# A nanobody against a Cryobacterium nuclear transport factor 2 family protein

The target is a nuclear transport factor 2 family protein from Cryobacterium.

Target sequence: MSLTTQSRTLPMAIVTYLERSASAKPASARATFTENAVVVDDGKTYTGEAAIAAWLAGSAAEFEYTTTQLRVEKDETATTVVNRVEGNFPGRSVDLNYRFELDADSGLIQALTISI

Starting nanobody, numbered sequentially along the chain: EVQVVESGGGLVQPGGSLRLSCAASGFISGYSPGGAGWYRQAPGNQHERVAIIGRDDSADYPDSVKGRFTISRDNAKNTGYLQMNSLKSEDTAVYYCAAPSLSHIPHFYWGQGTQVTVSS

Modelled complex:
Amino acid sequence: MSLTTQSRTLPMAIVTYLERSASAKPASARATFTENAVVVDDGKTYTGEAAIAAWLAGSAAEFEYTTTQLRVEKDETATTVVNRVEGNFPGRSVDLNYRFELDADSGLIQALTISI
Amino acid sequence: EVQVVESGGGLVQPGGSLRLSCAASGFISGYSPGGAGWYRQAPGNQHERVAIIGRDDSADYPDSVKGRFTISRDNAKNTGYLQMNSLKSEDTAVYYCAAPSLSHIPHFYWGQGTQVTVSS
């Protein structure tokens, strides 16, 4: 069994999102979403191209943190990437589920829900 | 909407003690680890972390307060506490409780703060 089976099965839009959102230009991850995509992060909803662009550009981080991908889980409708965010902040770490739903025609992200 | 409310500040003499409380509410998940962090700010200074507590209840303190301050929490009541002992004039500040966001870019929700004044 290949140790990279989960990595090899990640759709390109998800791989690109994870790379660009962690880059020096996180707003460049906007291209991985459909025009009418929906993001839910910390219970807040961002719908459509302009709202998602603003969300990606986001508030500056108040502290240094690291993000580590722990695992990938798949079901019939979605791919969930579990990321650990750690840093010198209250709580010190949190594990977040990034649940991606892709548009079948474009292969782009139509919905992303980030939750505990 | 998320709300964070600190209480328990006041005027105390050097060597005295105070216990601060933090109530947090309004998180969409129904879980709020309020009081997971305490910060303070004296006039003219930047915010200083004085205590944080992890989800495993491990706590971290800067040297300036280690051994004198104790962070704790009651998850059932969604309330955090900061016990401050052996207070010094240097501890005079507004104290803020921080509740972590559950966002992919971590930040905190803060209250209005509670004044602690240590003066003879």
């Amino acid at each position: 069994m290949s140790l990279t089976t989960q990595s090899r099965t990640l759709p390109m839009a998800i791989v690109t999102y994870l790379e660009r959102s962690a880059s020096a230009k996180p707003a460049s991850a906007r291209a991985t979403f459909t025009e009418n995509a929906v993001v839910v992060d910390d219970g807040k909803t961002y719908t459509g191209e302009a709202a998602i662009a603003a969300w990606l550009a986001g508030s500056a981080a108040e502290f240094e943190y690291t993000t580590t991908q722990l695992r990938v889980e798949k079901d019939e409708t979605a791919t969930t990437v579990v990321n650990r965010v750690e840093g010198n902040f209250p709580g010190r770490s949190v594990d977040l589920n990034y649940r991606f739903e892709l548009d079948a025609d474009s292969g782009l992200i139509q919905a992303l829900t980030i939750s505990i | 909407e998320v709300q964070v409310v600190e209480s328990g500040g006041g005027l105390v003499q050097p060597g005295g003690s105070l216990r601060l409380s933090c109530a947090a509410s309004g998180f969409i998940s129904g879980y709020s680890p309020g009081g997971a962090g305490w910060y303070r700010q004296a006039p003219g200074n930047q915010h200083e972390r004085v205590a944080i507590i992890g989800r495993d209840d491990s706590a971290d303190y800067p040297d300036s307060v280690k051994g004198r301050f104790t962070i704790s929490r009651d998850n059932a009541k969604n309330t955090g506490y900061l016990q401050m002992n052996s207070l010094k004039s240097e501890d005079t500040a507004v104290y803020y409780c921080a509740a972590p966001s559950l966002s992919h870019i971590p930040h905190f929700y803060w209250g209005q703060g509670t004044q602690v004044t240590v003066s003879s």

All structures and effects described here come from computation, and none from experiment.

## CDR3 and the target loops around Asp42 and Pro90

The predicted outcome of P100D+L102V is a loss of binding. In the starting design, our first incumbent, CDR3 residue Pro100 rests on target Pro90, while binder Leu102 touches target Ile116 and makes a backbone hydrogen bond to target Asp42. The mutant cannot be placed reliably. A charge beside a nonpolar ring or a shorter hydrophobic side chain could each be responsible.

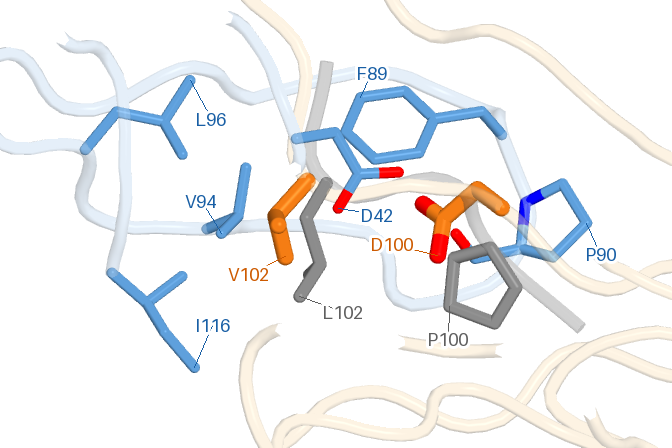
P100D+L102V is shown near target Asp42, Pro90 and Ile116, with old side chains gray, new ones orange and target residues blue. Each close-up shows one of several predicted models, with close polar atoms joined by dashes; the text goes by what most predictions agree on, which may be fewer bonds.

As a variant of the incumbent, P100L is predicted to be a stronger binder. Leucine keeps the contact with target Pro90 and also reaches target Phe63, plausibly covering more nonpolar surface. The pose shifts: binder Ser101 and Trp110 gain hydrogen bonds to target Asp42 and Glu62, respectively, while binder Tyr39 leaves target Pro90 and binder Arg49 and Ile52 lose contacts with target Asn88. P100L is carried forward.

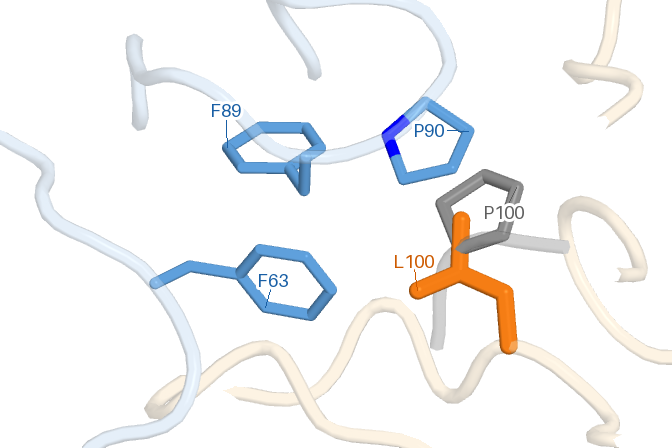
P100L is shown with target Phe63, Phe89 and Pro90.

With Y109W, modelled binding weakens. Either ring at this CDR3 position only grazes target Lys44. Elsewhere, binder Ser29 gains contacts with target Asp42 and Ile116, and binder Trp110 loses its hydrogen bond to target Glu62. This exchange does not clearly explain the decline.

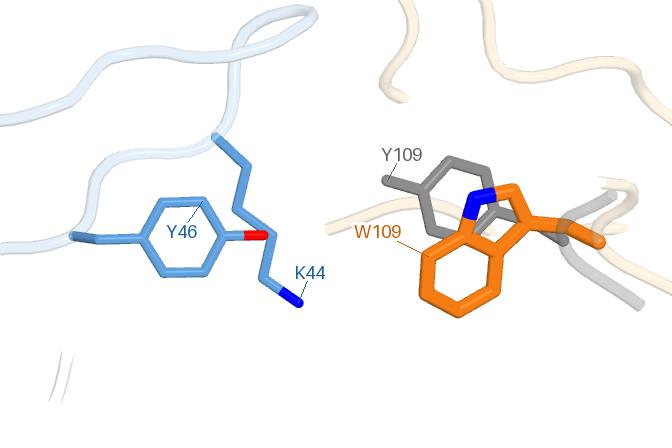
Y109W is shown with target Lys44 and Tyr46.

## The middle of CDR3 and its aromatic and acidic neighbours

The computed outcome of P106Q is a large loss of binding. Binder Pro106 sits against target Tyr65, Val85 and Phe89, and the mutant has no dependable pose. Glutamine's polar amide probably suits this hydrophobic patch poorly, since burying it means giving up hydrogen bonds to water.

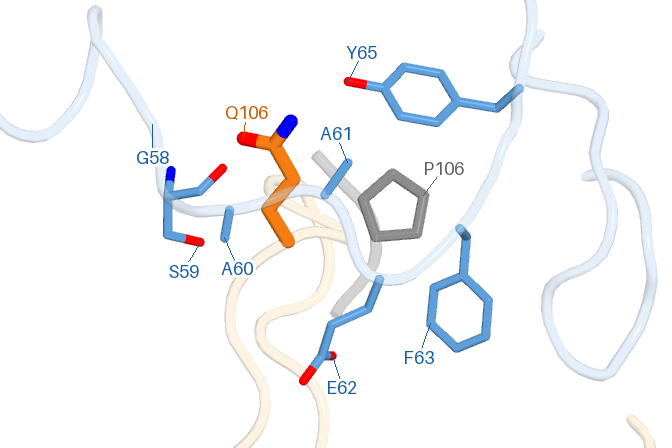
P106Q is laid onto the earlier design's pose, near target Glu62, Phe63 and Tyr65.

The mutant H104R+F108D is predicted to be a much weaker binder. Binder His104 hydrogen bonds to target Asp41 and Trp55, while binder Phe108 lies against target Phe63 and Pro90 and makes a backbone hydrogen bond to target Glu62. No convincing complex emerges, and this pair alone cannot tell us which substitution does the damage.

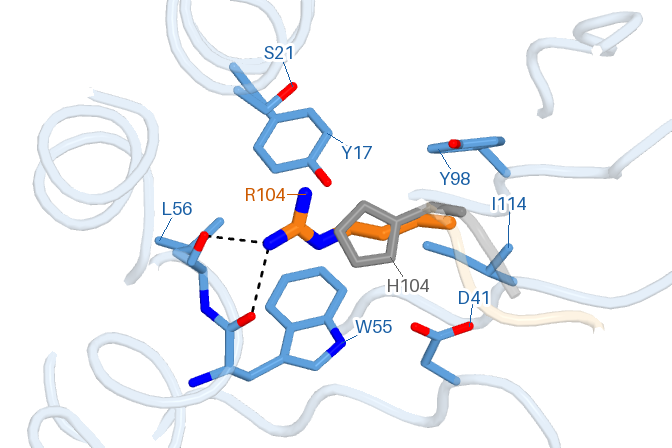
The H104R substitution is shown with target Asp41, Trp55, Leu56 and Tyr98.

With S103T, predicted binding weakens. Binder Ser103 only brushes target Asp41, Asp42 and Leu96. Threonine presses against both aspartates, but neighbouring binder His104 loses its backbone hydrogen bond to target Asp41. The extra methyl group may crowd the loop, so closer contact need not help.

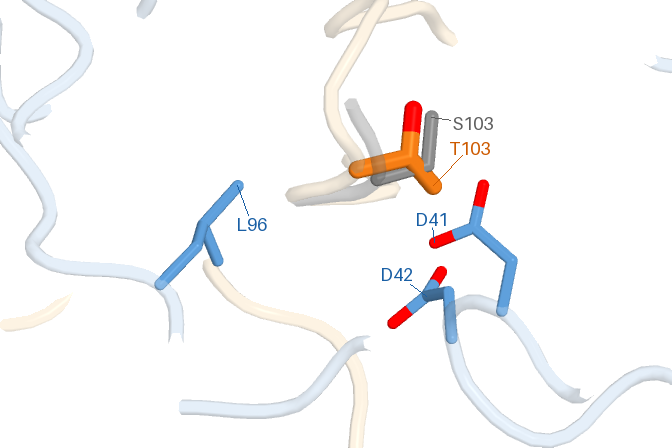
S103T is shown with target Asp41, Asp42 and Leu96.

The expected outcome of S101D is a large loss of binding. Binder Ser101 hydrogen bonds to target Asp42, whereas the mutant's placement is uncertain. A likely reason is that aspartate replaces a hydrogen bond donor with a negative charge facing another carboxylate.

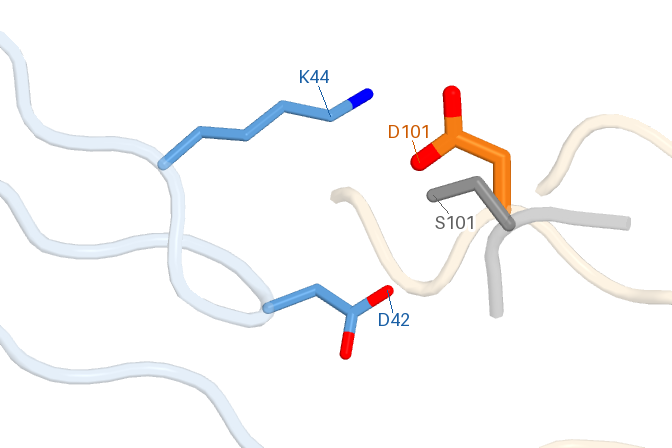
S101D is shown with target Asp42 and Lys44.

Compared with the incumbent, H104Y+F108I is modelled as a far weaker binder. Without a reliable pose, we can only reason from the old contacts. Tyrosine may not reproduce histidine's hydrogen bonds to target Asp41 and Trp55, and isoleucine lacks the flat ring that meets target Phe63 and Pro90. Their effects cannot be separated.

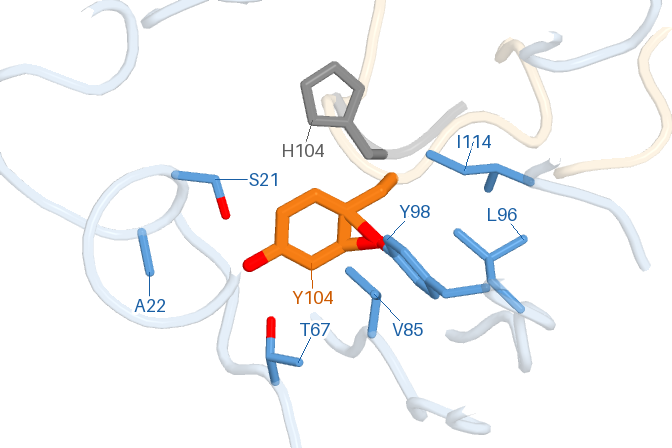
The H104Y substitution is shown with target Val85, Leu96, Tyr98 and Ile114.

With S103D, computed binding weakens sharply. The mutant finds no well-defined position on the target. Serine here lies beside target Asp41 and Asp42, so charge repulsion is a reasonable inference. Together with the threonine result, this suggests a preference for a small, neutral side chain.

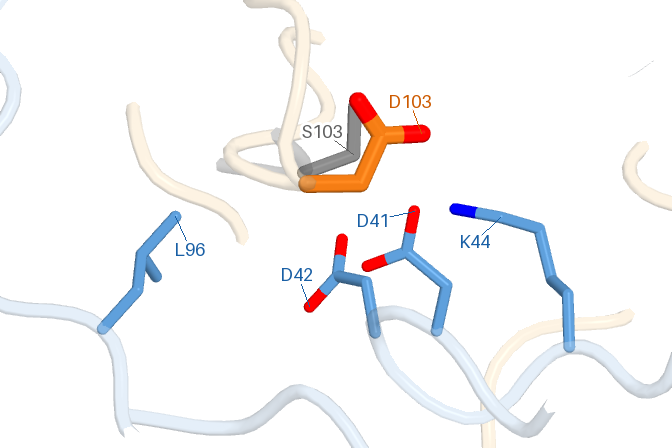
S103D is shown with target Asp41, Asp42, Lys44 and Leu96.

The predicted outcome of H104R+P106I is a gain in binding. Binder Arg104 keeps the backbone hydrogen bond to target Asp41. In place of histidine's other hydrogen bonds, it bonds to the backbone of target helix residues Trp55 and Leu56, and lies against both. Binder Ile106 retains proline's contacts with target Tyr65, Val85 and Phe89, adding target Phe63 and a backbone hydrogen bond to target Tyr65.

Arginine's reach may help, as may isoleucine's hydrophobic bulk and its backbone NH, which proline lacks, but neither substitution is tested alone. Both are carried forward, although binder Trp110 loses its bond to target Glu62.

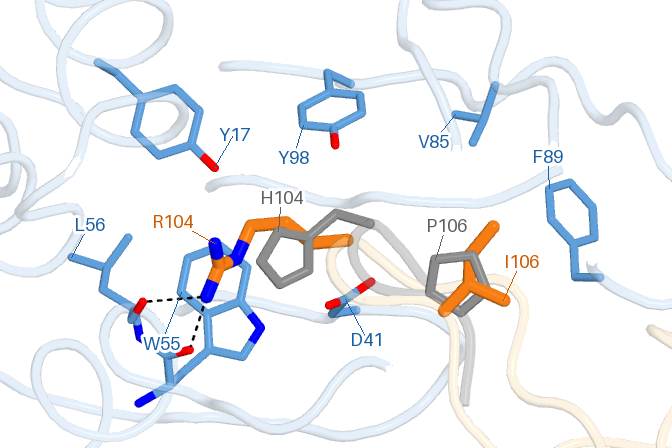
H104R+P106I is shown with target Asp41, Trp55, Leu56, Val85 and Phe89.

As a variant of the new incumbent, F108D is expected to be a much weaker binder. It removes the ring that covers target Phe63 and Pro90, puts a negative charge near target Glu62, and yields no trustworthy pose. Since F108D is harmful by itself here, it could also account for the earlier result with H104R+F108D.

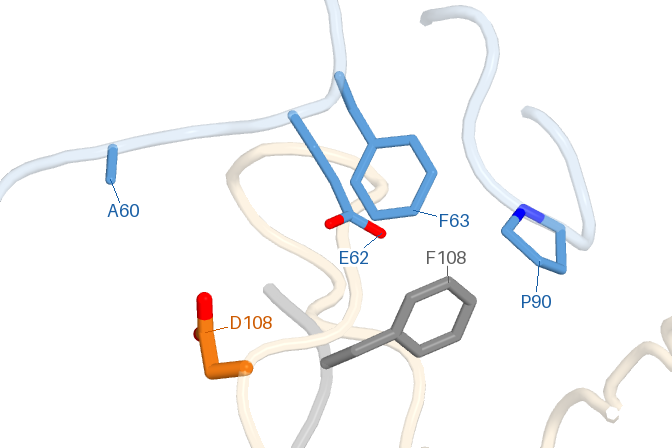
F108D is laid onto the earlier design's pose, near target Glu62, Phe63 and Pro90.

## CDR2 and CDR1 alongside CDR3

With I53L+S103T, predicted binding falls steeply. CDR2 residue Ile53 has only a glancing contact with target Pro90, and binder Ser103 still skims target Asp41, Asp42 and Leu96. The mutant cannot be positioned with confidence. S103T is unfavorable alone in an earlier incumbent and may contribute, but the share due to I53L is unknown.

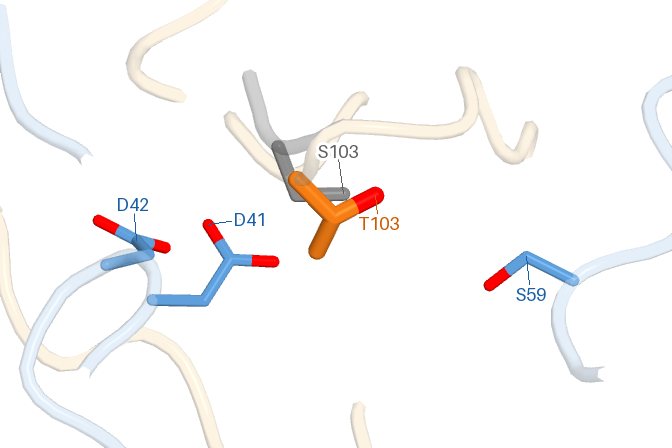
The S103T substitution is shown with target Asp41, Asp42 and Ser59.

The modelled outcome of I52F is a gain in binding. Both side chains at this CDR2 position rest on target Pro90, and binder Leu102 loses its backbone hydrogen bond to target Asp42, so the contacts alone do not explain the gain. Aromatic rings often stack well against proline, which may be the advantage. I52F is carried forward.

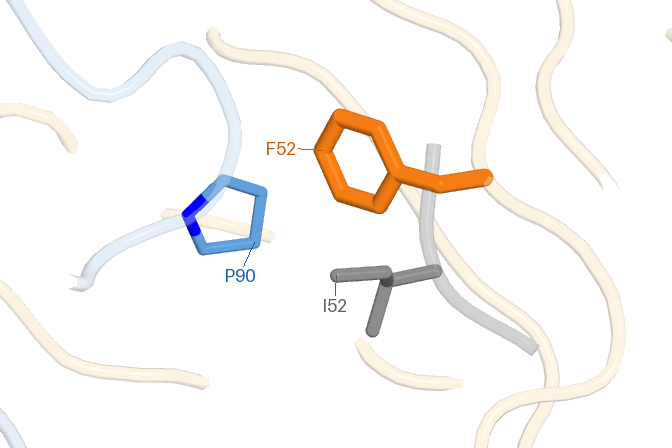
I52F is shown with target Pro90.

The mutant I28T is predicted to be about as effective a binder as the incumbent. CDR1 residue Ile28 lies against target Gly43, which the smaller threonine hardly reaches. That contact apparently contributes little, and the incumbent keeps isoleucine.

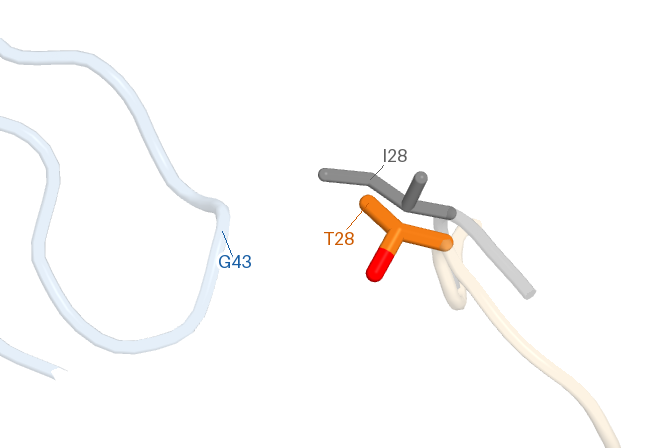
I28T is shown with target Gly43.

## Around target Phe89, Pro90 and Trp55

With L102H, computed binding weakens greatly. Binder Leu102 now nestles among target Phe89, Val94 and Ile116, and the mutant gives no credible pose. Histidine's polar, rigid ring is probably a poor match for these hydrophobic side chains.

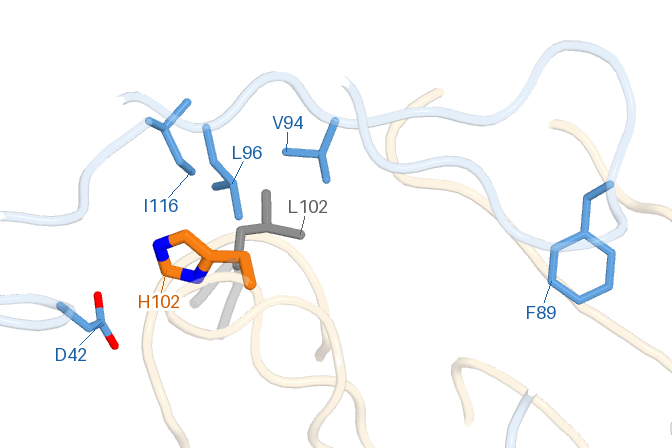
L102H is shown with target Phe89, Val94, Leu96 and Ile116.

The predicted outcome of F52M+H107L is a large loss of binding. Binder Met52 still meets target Pro90, while CDR3 position 107 trades faint contacts with target Glu62 and Phe63 for one with target Ala60. Binder Leu100 and Leu102 lose their packing against target Phe63 and Phe89, respectively, and binder Phe108 loses its backbone bond to target Glu62. These losses seem to outweigh a restored bond from binder Leu102 to target Asp42 and a new contact between binder Ile105 and target Ser59. Neither substitution can be blamed individually.

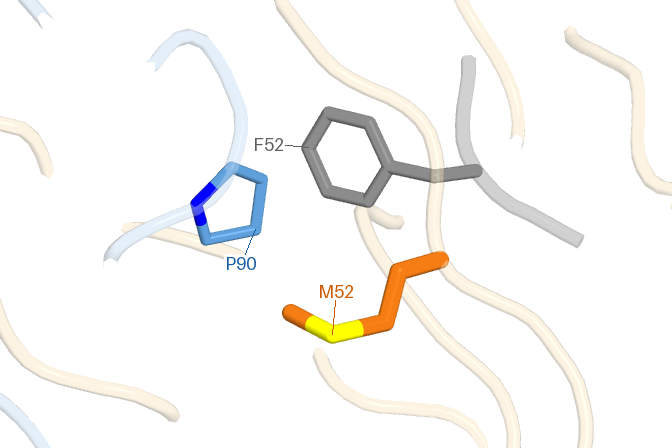
The F52M substitution is shown with target Pro90.

As a variant of the incumbent, F52L+R104K is modelled as a far weaker binder. Binder Leu52 keeps contact with target Pro90. Binder Lys104 holds on to target Asp41 and Trp55 but lacks arginine's hydrogen bond and packing with target Leu56. The pose shifts, and binder Leu102 regains its backbone bond to target Asp42. Losing the aromatic ring, arginine's broad hydrogen-bonding head, or both could explain the result.

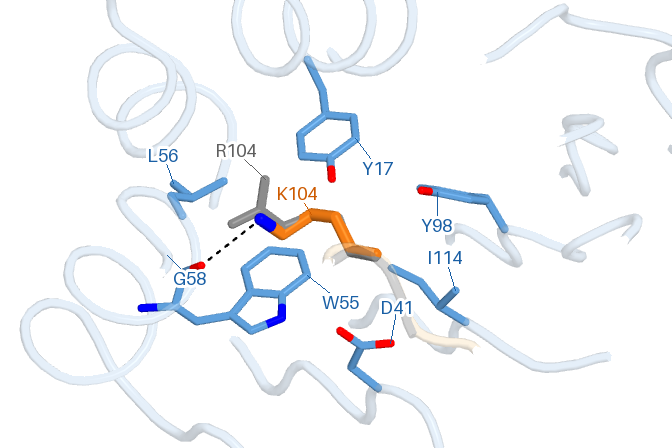
The R104K substitution is shown with target Asp41, Trp55 and Leu56.

With L100M, predicted binding drops sharply. Methionine keeps target Pro90 but touches target Phe89 instead of Phe63. Binder Leu102 loses target Phe89, binder Arg55 loses target Ile116, and binder Ser101 no longer bonds to target Asp42. Hydrogen bonds gained by binder Leu102 and Ser103, to target Asp42 and Asp41 respectively, apparently do not compensate. Leucine's branched shape may seat the surrounding loop better.

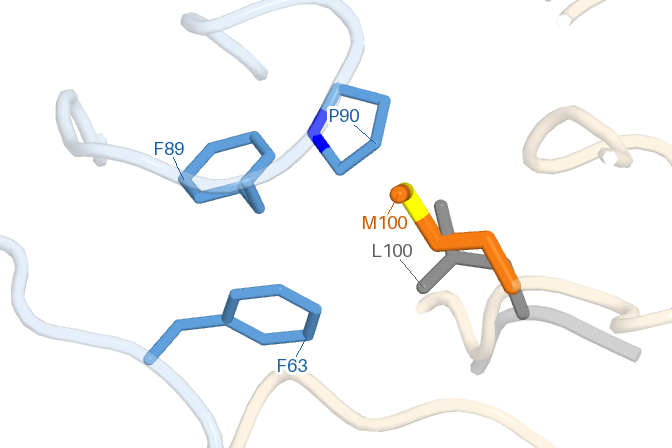
L100M is shown with target Phe63, Phe89 and Pro90.

## The interface as a whole

The best design carries I52F+P100L+H104R+P106I and is predicted to bind far better than the starting nanobody, with a confidently modelled interface.

Final sequence: EVQVVESGGGLVQPGGSLRLSCAASGFISGYSPGGAGWYRQAPGNQHERVAFIGRDDSADYPDSVKGRFTISRDNAKNTGYLQMNSLKSEDTAVYYCAALSLSRIIHFYWGQGTQVTVSS

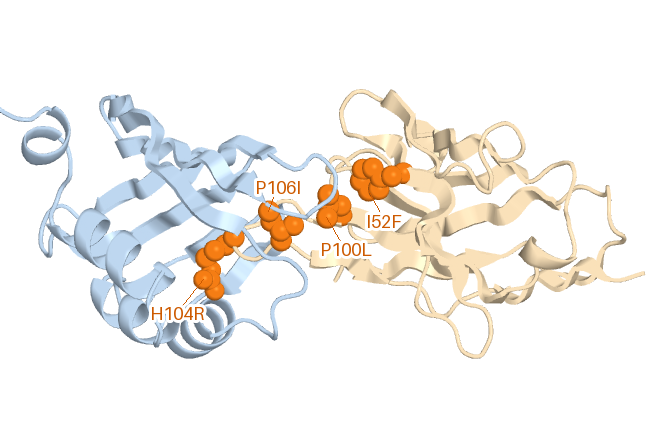
The final complex is shown with the target pale blue, the binder pale orange and the side chains that differ from the start as orange spheres.

The predictions favor an interface carried mainly by hydrophobic CDR3 side chains. Binder Leu100 and Phe108 cover target Phe63 and Pro90, binder Leu102 meets target Phe89, Val94 and Ile116, and binder Ile106 fits against target Phe63, Tyr65, Val85 and Phe89. CDR2 adds an aromatic ring at position 52 against target Pro90.

Near target Asp41 and Asp42, the models prefer small, neutral serines at binder positions 101 and 103. They also favor binder Arg104, reaching the backbone of target Trp55 and Leu56, at least in combination with isoleucine at 106. They argue against aspartate at binder positions 101, 103 or 108, and against polar side chains at 102 or 106. Even conservative substitutions, such as methionine at 100, threonine at 103 or tryptophan at 109, cost predicted binding, so shape appears to matter alongside chemical class.